# Side-Chain Recognition Between a Minibinder and a Staphylococcal Protease

The target was an S1C family serine protease from Staphylococcus, represented by a sequence that may cover just one domain.

Target sequence: MLAEELEKKGEIQYPNTGIGIKNVSDLLPYERNLLKVPEDVQNGIVVEKLKENGLGKKSGLKIGDVVVELDSKSIQNNLQYRQIIFNHRQDLKTLSAKIYREGKSQEIKIKLK

Starting minibinder, 86 residues: MSKEKEELVNFLMGIASKYFSPSILERLNKLLKILVPLADKEIMKRLKEEFKEIEENGNLNDEEKKEKLMAVVFEVKEELERRQKN

Predicted starting complex, target first:
């Protein structure tokens, strides 16, 4: 709540990655099946939106990707994901992410600038 | 894929888009593009009629509609897979 309010006022700047996300923990059983989320993956985020010319799409992300690690930290939810992105907004050009796509893990470097 | 089958996929996705999230719609679209080409006219009619009936059912909330729509898709998927293993 407070962080969102400060974002609207322009006092807190997040990298504009053009990535919309949803919590893995919010997925229903059939959704987990369709996205091929591994049974042992309980937490993380799902890529729901990618701006056409945004950094997320340029980084090689696709809608339906399941991000389970970012900056070598296991991701629990969308808030933690945003905090990790925010914490590196000025000191890193990319962040390493571990994702699952079609049930197969891979590494993606998410562009922050 | 035939024009008739393309129109069915678009019809089904038009209904599904009212209820499912973008990540699920992406996966569902890919699944239907695999399943519908394998469907005969009876299965095509079943998909169209059941999707429409669920959408128009005023006694179902959105979560119940999502569940029933997906159940129809998986039932058709299982039927078509059985036919291919003969």
């Amino acid at each position: 709540m407070l962080a969102e309010e400060l974002e609207k006022k322009g006092e807190i700047q997040y990298p504009n990655t053009g990535i919309g996300i949803k919590n893995v923990s919010d997925l229903l059983p059939y959704e987990r099946n369709l996205l091929k989320v591994p049974e042992d993956v309980q937490n993380g985020i799902v890529v729901e939106k990618l701006k056409e010319n945004g950094l997320g799409k340029k980084s090689g992300l696709k809608i339906g990707d399941v991000v389970v690690e970012l900056d070598s930290k296991s991701i629990q939810n969308n808030l933690q994901y945003r905090q990790i992105i925010f914490n590196h907004r000025q000191d890193l050009k990319t962040l390493s992410a571990k994702i699952y796509r079609e049930g197969k893990s891979q590494e993606i470097k998410i562009k922050l600038k | 894929m035939s024009k008739e089958k393309e129109e069915l996929v678009n019809f089904l996705m038009g209904i599904a888009s009212k209820y499912f999230s973008p990540s699920i719609l992406e996966r569902l679209n890919k699944l239907l593009k695999i399943l519908v080409p394998l469907a005969d006219k009876e299965i095509m009619k079943r998909l169209k009629e059941e999707f429409k009936e669920i959408e128009e059912n005023g006694n179902l909330n959105d979560e119940e509609k999502k569940e029933k729509l997906m159940a129809v898709v998986f039932e058709v998927k299982e039927e078509l897979e059985r036919r291919q293993k003969n």

The site combined a helical, largely hydrophobic patch (target Tyr30, Glu31, Leu34 and Leu35) with two acidic residues, Glu48 on a strand and Glu102 in a loop. The binder met it mainly through helices 2 and 4.

All structures and outcomes described here came from a computational model and remain plausible but untested predictions. Each swap was made in the best binder so far, called the parent sequence, and judged against it.

## Trial 1: Valine in place of Leu31

Binder Leu31, in helix 2, only grazed target Leu34. With valine there, computed binding was essentially unchanged, and the swap was not kept. Valine made the same marginal contact, suggesting that a smaller hydrophobic side chain sufficed.

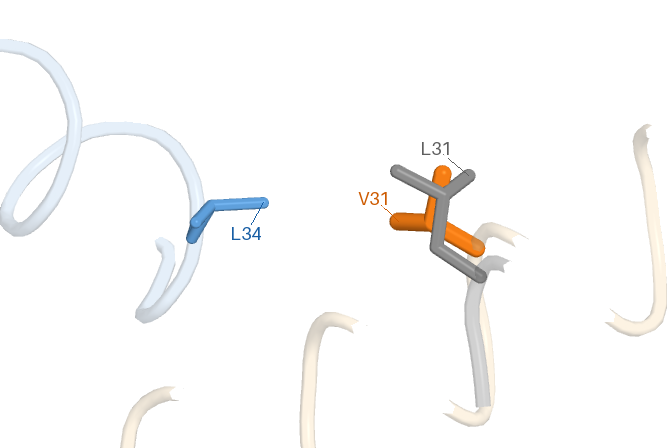
Valine (orange) in place of binder Leu31 (gray), with target Leu34 (blue). In every panel, a dashed line is a polar contact in that particular model; the description keeps to bonds found in a majority of the models.

## Trial 2: Arginine in place of Met70

Met70, in binder helix 4, rested against target Tyr30 and Leu34. The arginine variant underperformed in silico and was set aside. It could not be placed reliably on the target, perhaps because a charged group suited this hydrophobic patch poorly.

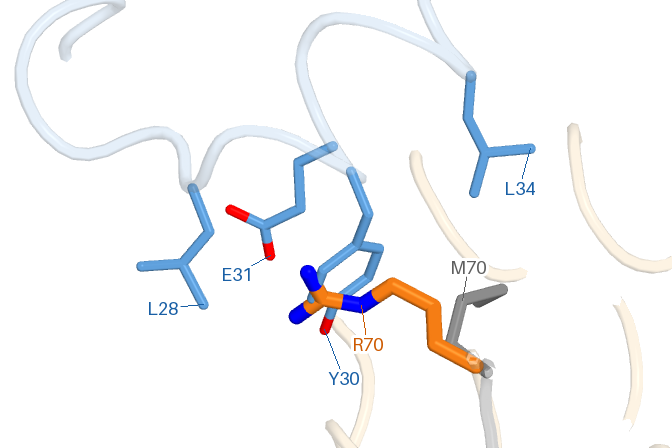
Arginine in place of binder Met70, overlaid on the parent pose, with target Leu28, Tyr30, Glu31 and Leu34.

## Trial 3: Leucine in place of Phe74

Farther along helix 4, binder Phe74 lay against target Leu34. Leucine ranked about level with the parent sequence, which was retained. The smaller side chain made no consistent target contact, so the ring probably contributed little at this stage.

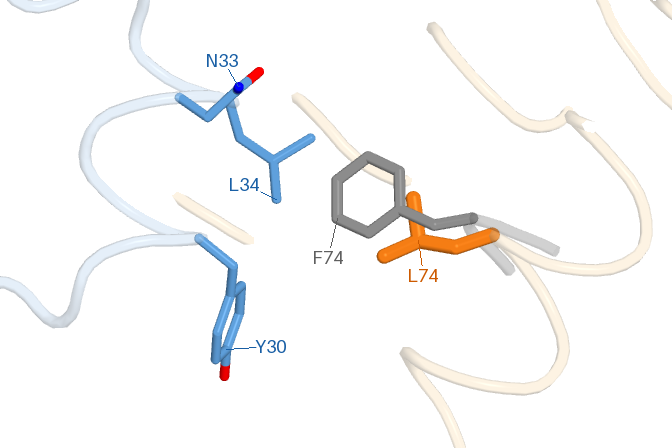
Leucine in place of binder Phe74, with target Tyr30, Asn33 and Leu34.

## Trial 4: Valine in place of Ile54

Ile54, in binder helix 3, had no lasting contact with the target. Valine was predicted to leave binding much as it was, and isoleucine stayed. The new residue also lay off the interface, where losing one carbon apparently mattered little.

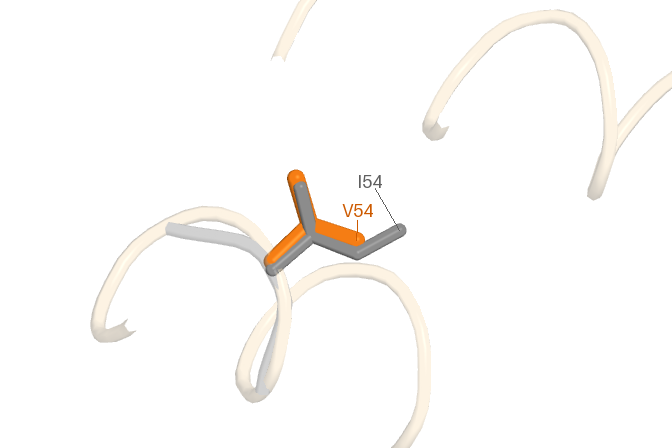
Valine in place of binder Ile54, with no target residue close enough to show.

## Trial 5: Alanine in place of Pro22

Binder Pro22 began helix 2 and leaned on target Glu48. Computed binding held roughly steady with alanine, and the parent sequence stood. Ala22 formed a backbone hydrogen bond to Glu48, which may have offset the loss of proline's packing and rigidity.

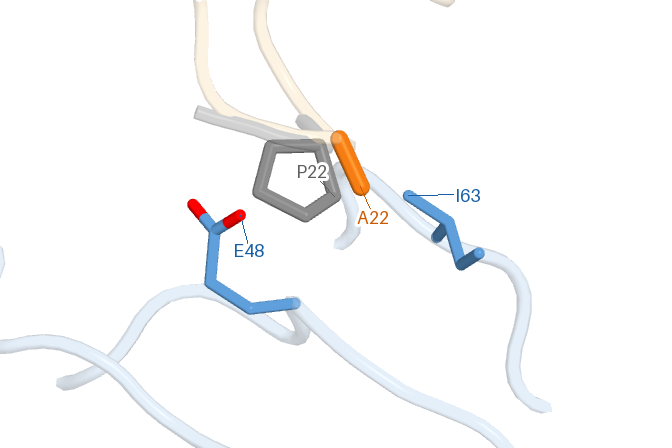
Alanine in place of binder Pro22, with target Glu48 and Ile63.

## Trial 6: Tryptophan in place of Glu26

Glu26, in binder helix 2, brushed target Ile63. Tryptophan was predicted to weaken binding and was dropped. No dependable bound arrangement emerged; the bulky indole may have lacked room beside the target loop.

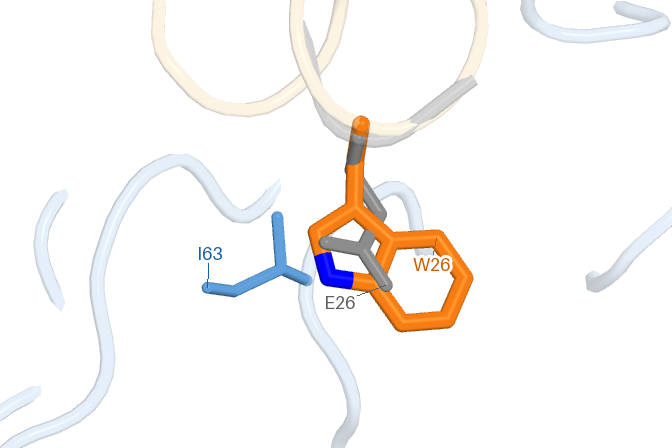
Tryptophan in place of binder Glu26, with target Ile63.

## Trial 7: Proline in place of Leu31

This swap returned to binder Leu31 and its faint contact with target Leu34. The variant ranked lower and was not kept. Its placement was uncertain. Since valine had been tolerated, the likely cause was distortion of helix 2 by proline, which lacks the amide hydrogen used in helical hydrogen bonding.

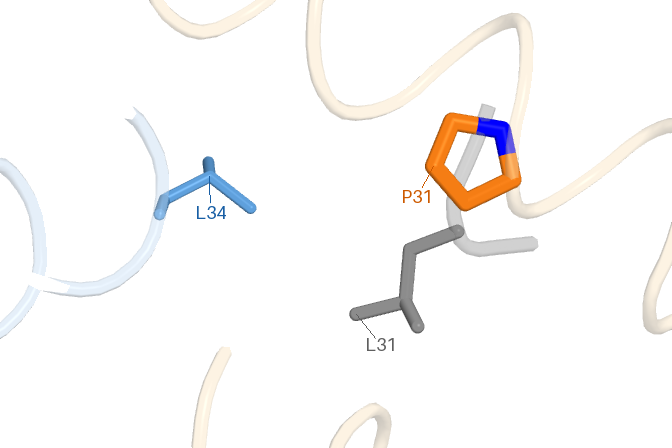
Proline in place of binder Leu31, with target Leu34.

## Trial 8: Lysine in place of Ser23

Binder Ser23, early in helix 2, hydrogen-bonded to target Glu48 through both backbone and side chain. Computed binding went down with lysine, so serine stayed. The model found no convincing pose. Despite its complementary charge, lysine probably could not reproduce serine's close hydrogen-bonding geometry.

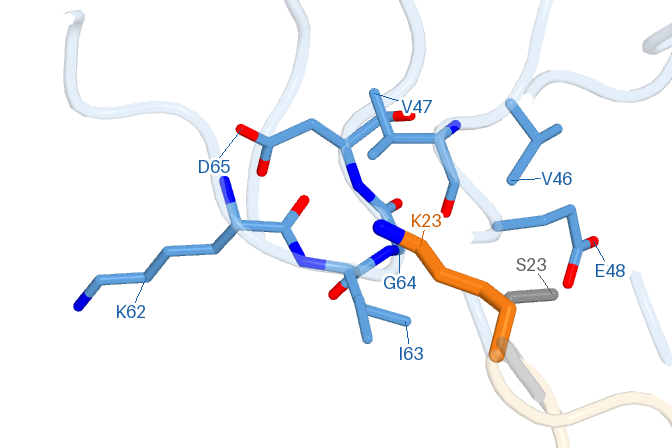
Lysine in place of binder Ser23, overlaid on the parent pose, with target residues including Val47, Glu48, Ile63 and Gly64.

## Trial 9: Aspartate in place of Ser23

Here the same binder serine, with its hydrogen bonds to target Glu48, gave way to a short acidic residue. The variant was expected to be a weaker binder and was discarded. It too lacked a well-defined pose, plausibly because a hydrogen-bond donor had become a carboxylate that repelled Glu48.

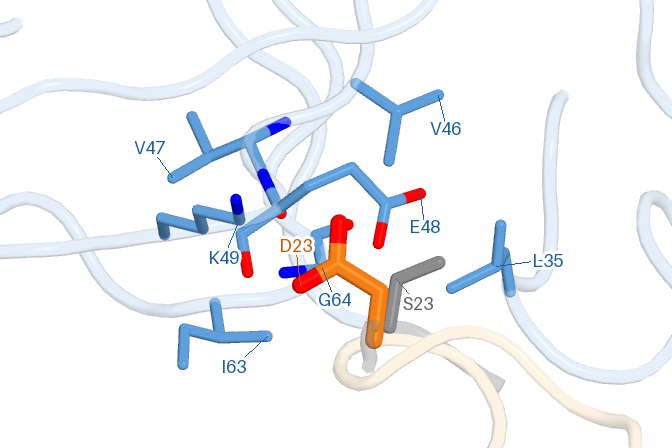
Aspartate in place of binder Ser23, overlaid on the parent pose, with target residues including Val46, Val47, Glu48 and Ile63.

## Trial 10: Glycine in place of Ser21

Ser21, in the binder loop before helix 2, lightly touched target Lys22 and Glu48. Glycine outperformed it in silico by a wide margin, and this variant became the parent sequence.

Gly21 itself only skimmed Glu48, but contacts shifted elsewhere. Binder Arg27 gained a hydrogen bond to the backbone of target Ile63, while binder Lys66 packed against target Leu28 and formed a salt bridge with target Glu31. Binder Phe20 lost its packing with target Tyr30, and binder Lys30 its salt bridge to target Glu102. Glycine's backbone freedom may have let both helices settle more favorably.

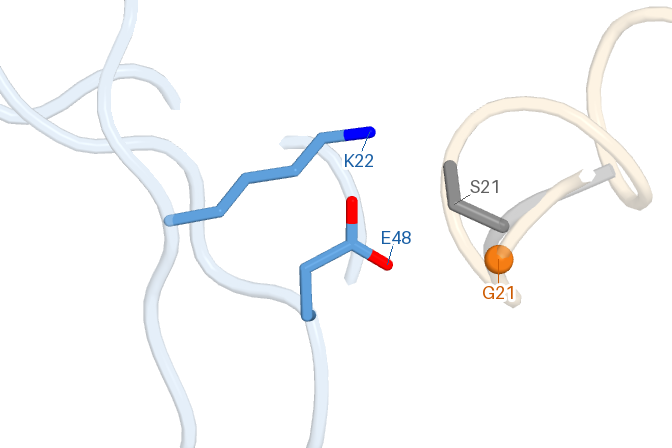
Glycine in place of binder Ser21, with target Lys22 and Glu48.

## Trial 11: Alanine in place of Val72

Binder Val72, in helix 4, made no persistent target contact. Computed binding went up with alanine, which joined Gly21 in the parent sequence. Ala72 was likewise off the interface, so contacts did not explain the gain. Alanine's greater preference for helices was one possible cause.

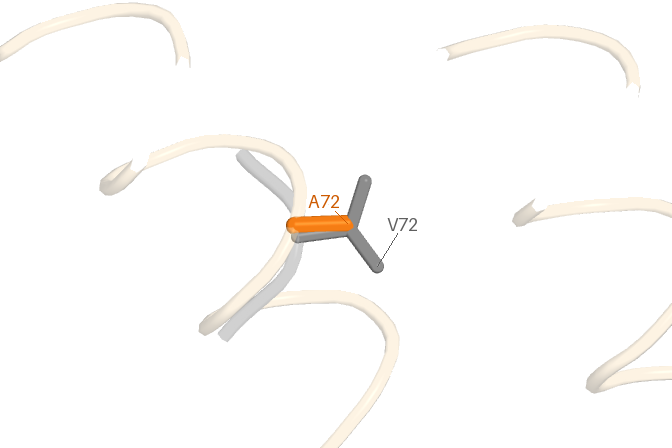
Alanine in place of binder Val72, with no target residue close enough to show.

## Trial 12: Aspartate in place of Gly21

The binder's loop glycine had only slight contact with target Glu48. With aspartate, the design ranked far lower, and glycine was retained. Asp21 formed a salt bridge with target Lys22 but brought negative charge close to Glu48. Packing was also lost between binder Phe20 and target Glu31, and between binder Glu63 and target Leu28. Repulsion and a more restricted loop probably outweighed the new ion pair.

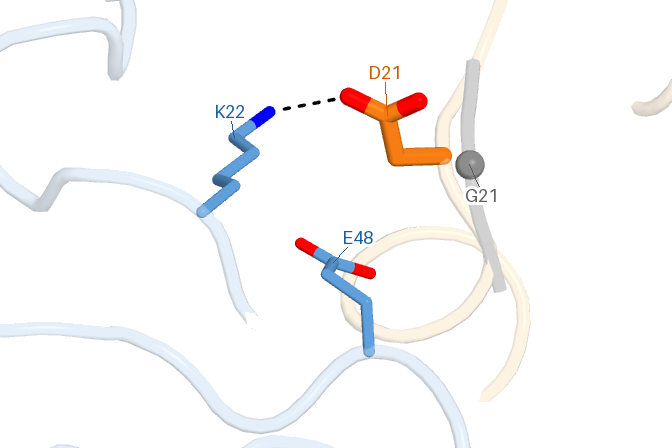
Aspartate in place of binder Gly21, with target Lys22 and Glu48.

## Trial 13: Leucine in place of Met70

In helix 4, binder Met70 still lay against target Tyr30 and Leu34. Leucine was predicted to strengthen binding greatly and was carried forward with Gly21 and Ala72. Leu70 kept the Tyr30 contact and packed against target Glu31 instead of Leu34. Hydrophobic, unlike arginine, and less flexible than methionine, it may have fitted this surface with less loss of freedom.

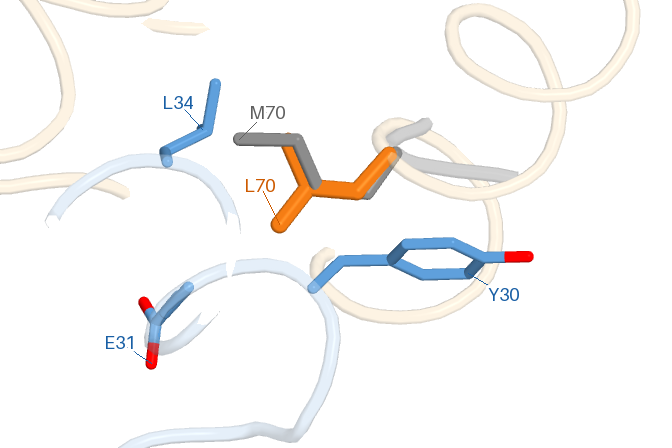
Leucine in place of binder Met70, with target Tyr30, Glu31 and Leu34.

## Trial 14: Isoleucine in place of Arg27

Arg27, in binder helix 2, engaged the target through packing with Leu34 and Leu35, a hydrogen bond to the Ile63 backbone and a salt bridge with Glu102. Computed binding went down sharply with isoleucine, and the swap was rejected. Ile27 still met both leucines but made neither polar contact, suggesting that arginine's charged tip supplied much of its value.

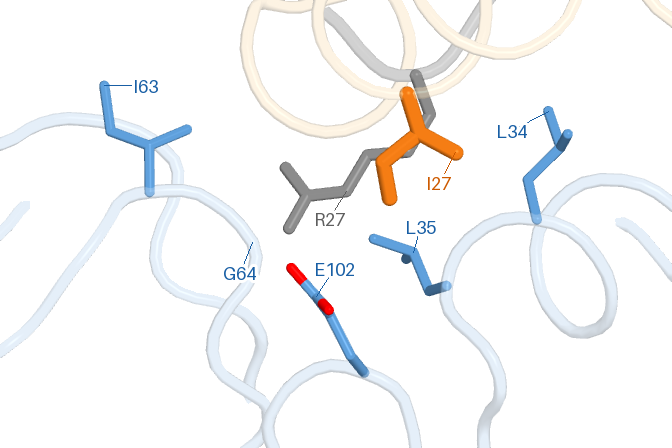
Isoleucine in place of binder Arg27, with target Leu34, Leu35, Ile63, Gly64 and Glu102.

## Trial 15: Serine in place of Gly21

This swap restored the original loop residue where binder Gly21 grazed target Glu48. The variant underperformed the parent sequence in silico, so glycine remained. Serine now hydrogen-bonded to target Lys22 and Glu48, but binder Pro22 lost its packing against target Ile63. As with aspartate, added polar contacts seemed worth less than the loop geometry glycine allowed.

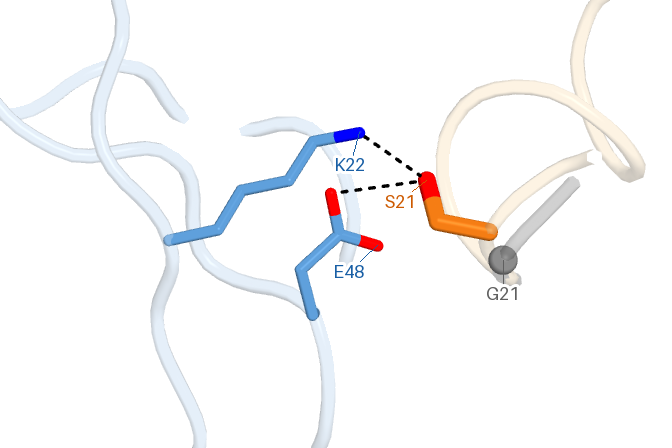
Serine in place of binder Gly21, with target Lys22 and Glu48.

## Trial 16: Leucine in place of Ile24

Binder Ile24, in helix 2, nestled against target Glu31 and Leu35. The leucine variant was expected to be a much weaker binder and was not adopted. It could not be positioned with confidence. Because the two residues are isomers, the fit probably depended on where the side chain branched.

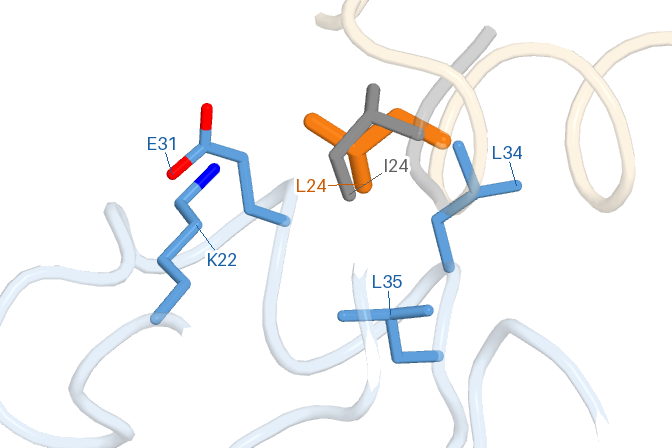
Leucine in place of binder Ile24, with target Lys22, Glu31, Leu34 and Leu35.

## Trial 17: Tyrosine in place of Arg27

Binder Arg27 spanned target Leu34, Leu35, the Ile63 backbone and Glu102. Tyrosine ranked far lower, leaving the parent sequence unchanged. No reliable complex was predicted. Like isoleucine, the neutral ring presumably could not replace arginine's combination of reach and positive charge.

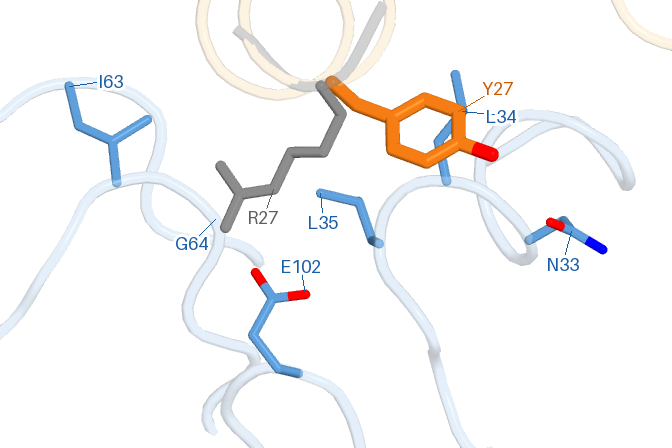
Tyrosine in place of binder Arg27, overlaid on the parent pose, with target residues including Leu34, Leu35, Ile63 and Glu102.

## The resulting design

The best design carried glycine in place of Ser21, leucine in place of Met70 and alanine in place of Val72. It ranked far higher than the starting binder, and its interface was predicted with confidence.

Final sequence: MSKEKEELVNFLMGIASKYFGPSILERLNKLLKILVPLADKEIMKRLKEEFKEIEENGNLNDEEKKEKLLAAVFEVKEELERRQKN

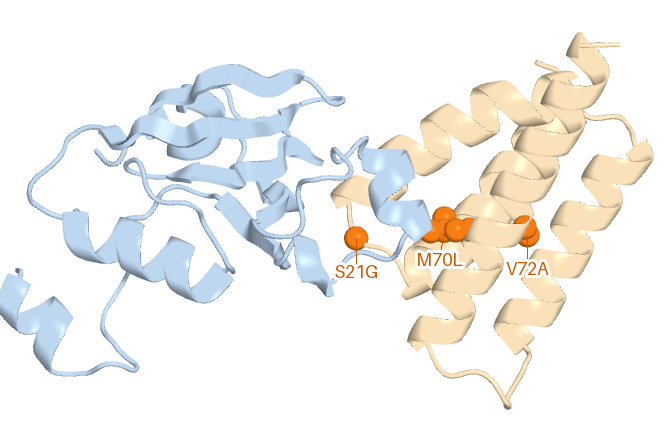
The final complex, with the target pale blue, the binder pale orange and side chains that differ from the start as orange spheres.

## What this target wants from a binder

On binder helix 2, the predictions favored a small hydrogen-bond donor, Ser23, facing target Glu48, and the β-branched Ile24 against target Glu31 and Leu35. They also favored the long, positive Arg27, which crossed target Leu34 and Leu35 and reached Glu102 and the Ile63 backbone. Binder Pro22 and Glu26 added packing against target Ile63.

On helix 4, they favored leucine at position 70, against target Tyr30 and Glu31. Binder Lys66 contacted target Leu28 and paired with Glu31. Binder Phe74 covered target Tyr30, Asn33 and Leu34, although leucine had been tolerated there in the starting design. Glycine at binder position 21 and alanine at 72 were preferred despite little or no direct contact.

In the binder, the predictions argued against lysine or aspartate at 23, leucine at 24, tryptophan at 26, loss of arginine at 27, proline at 31 and arginine at 70. At position 21 they disfavored serine and especially aspartate, even though each made polar contacts that glycine could not.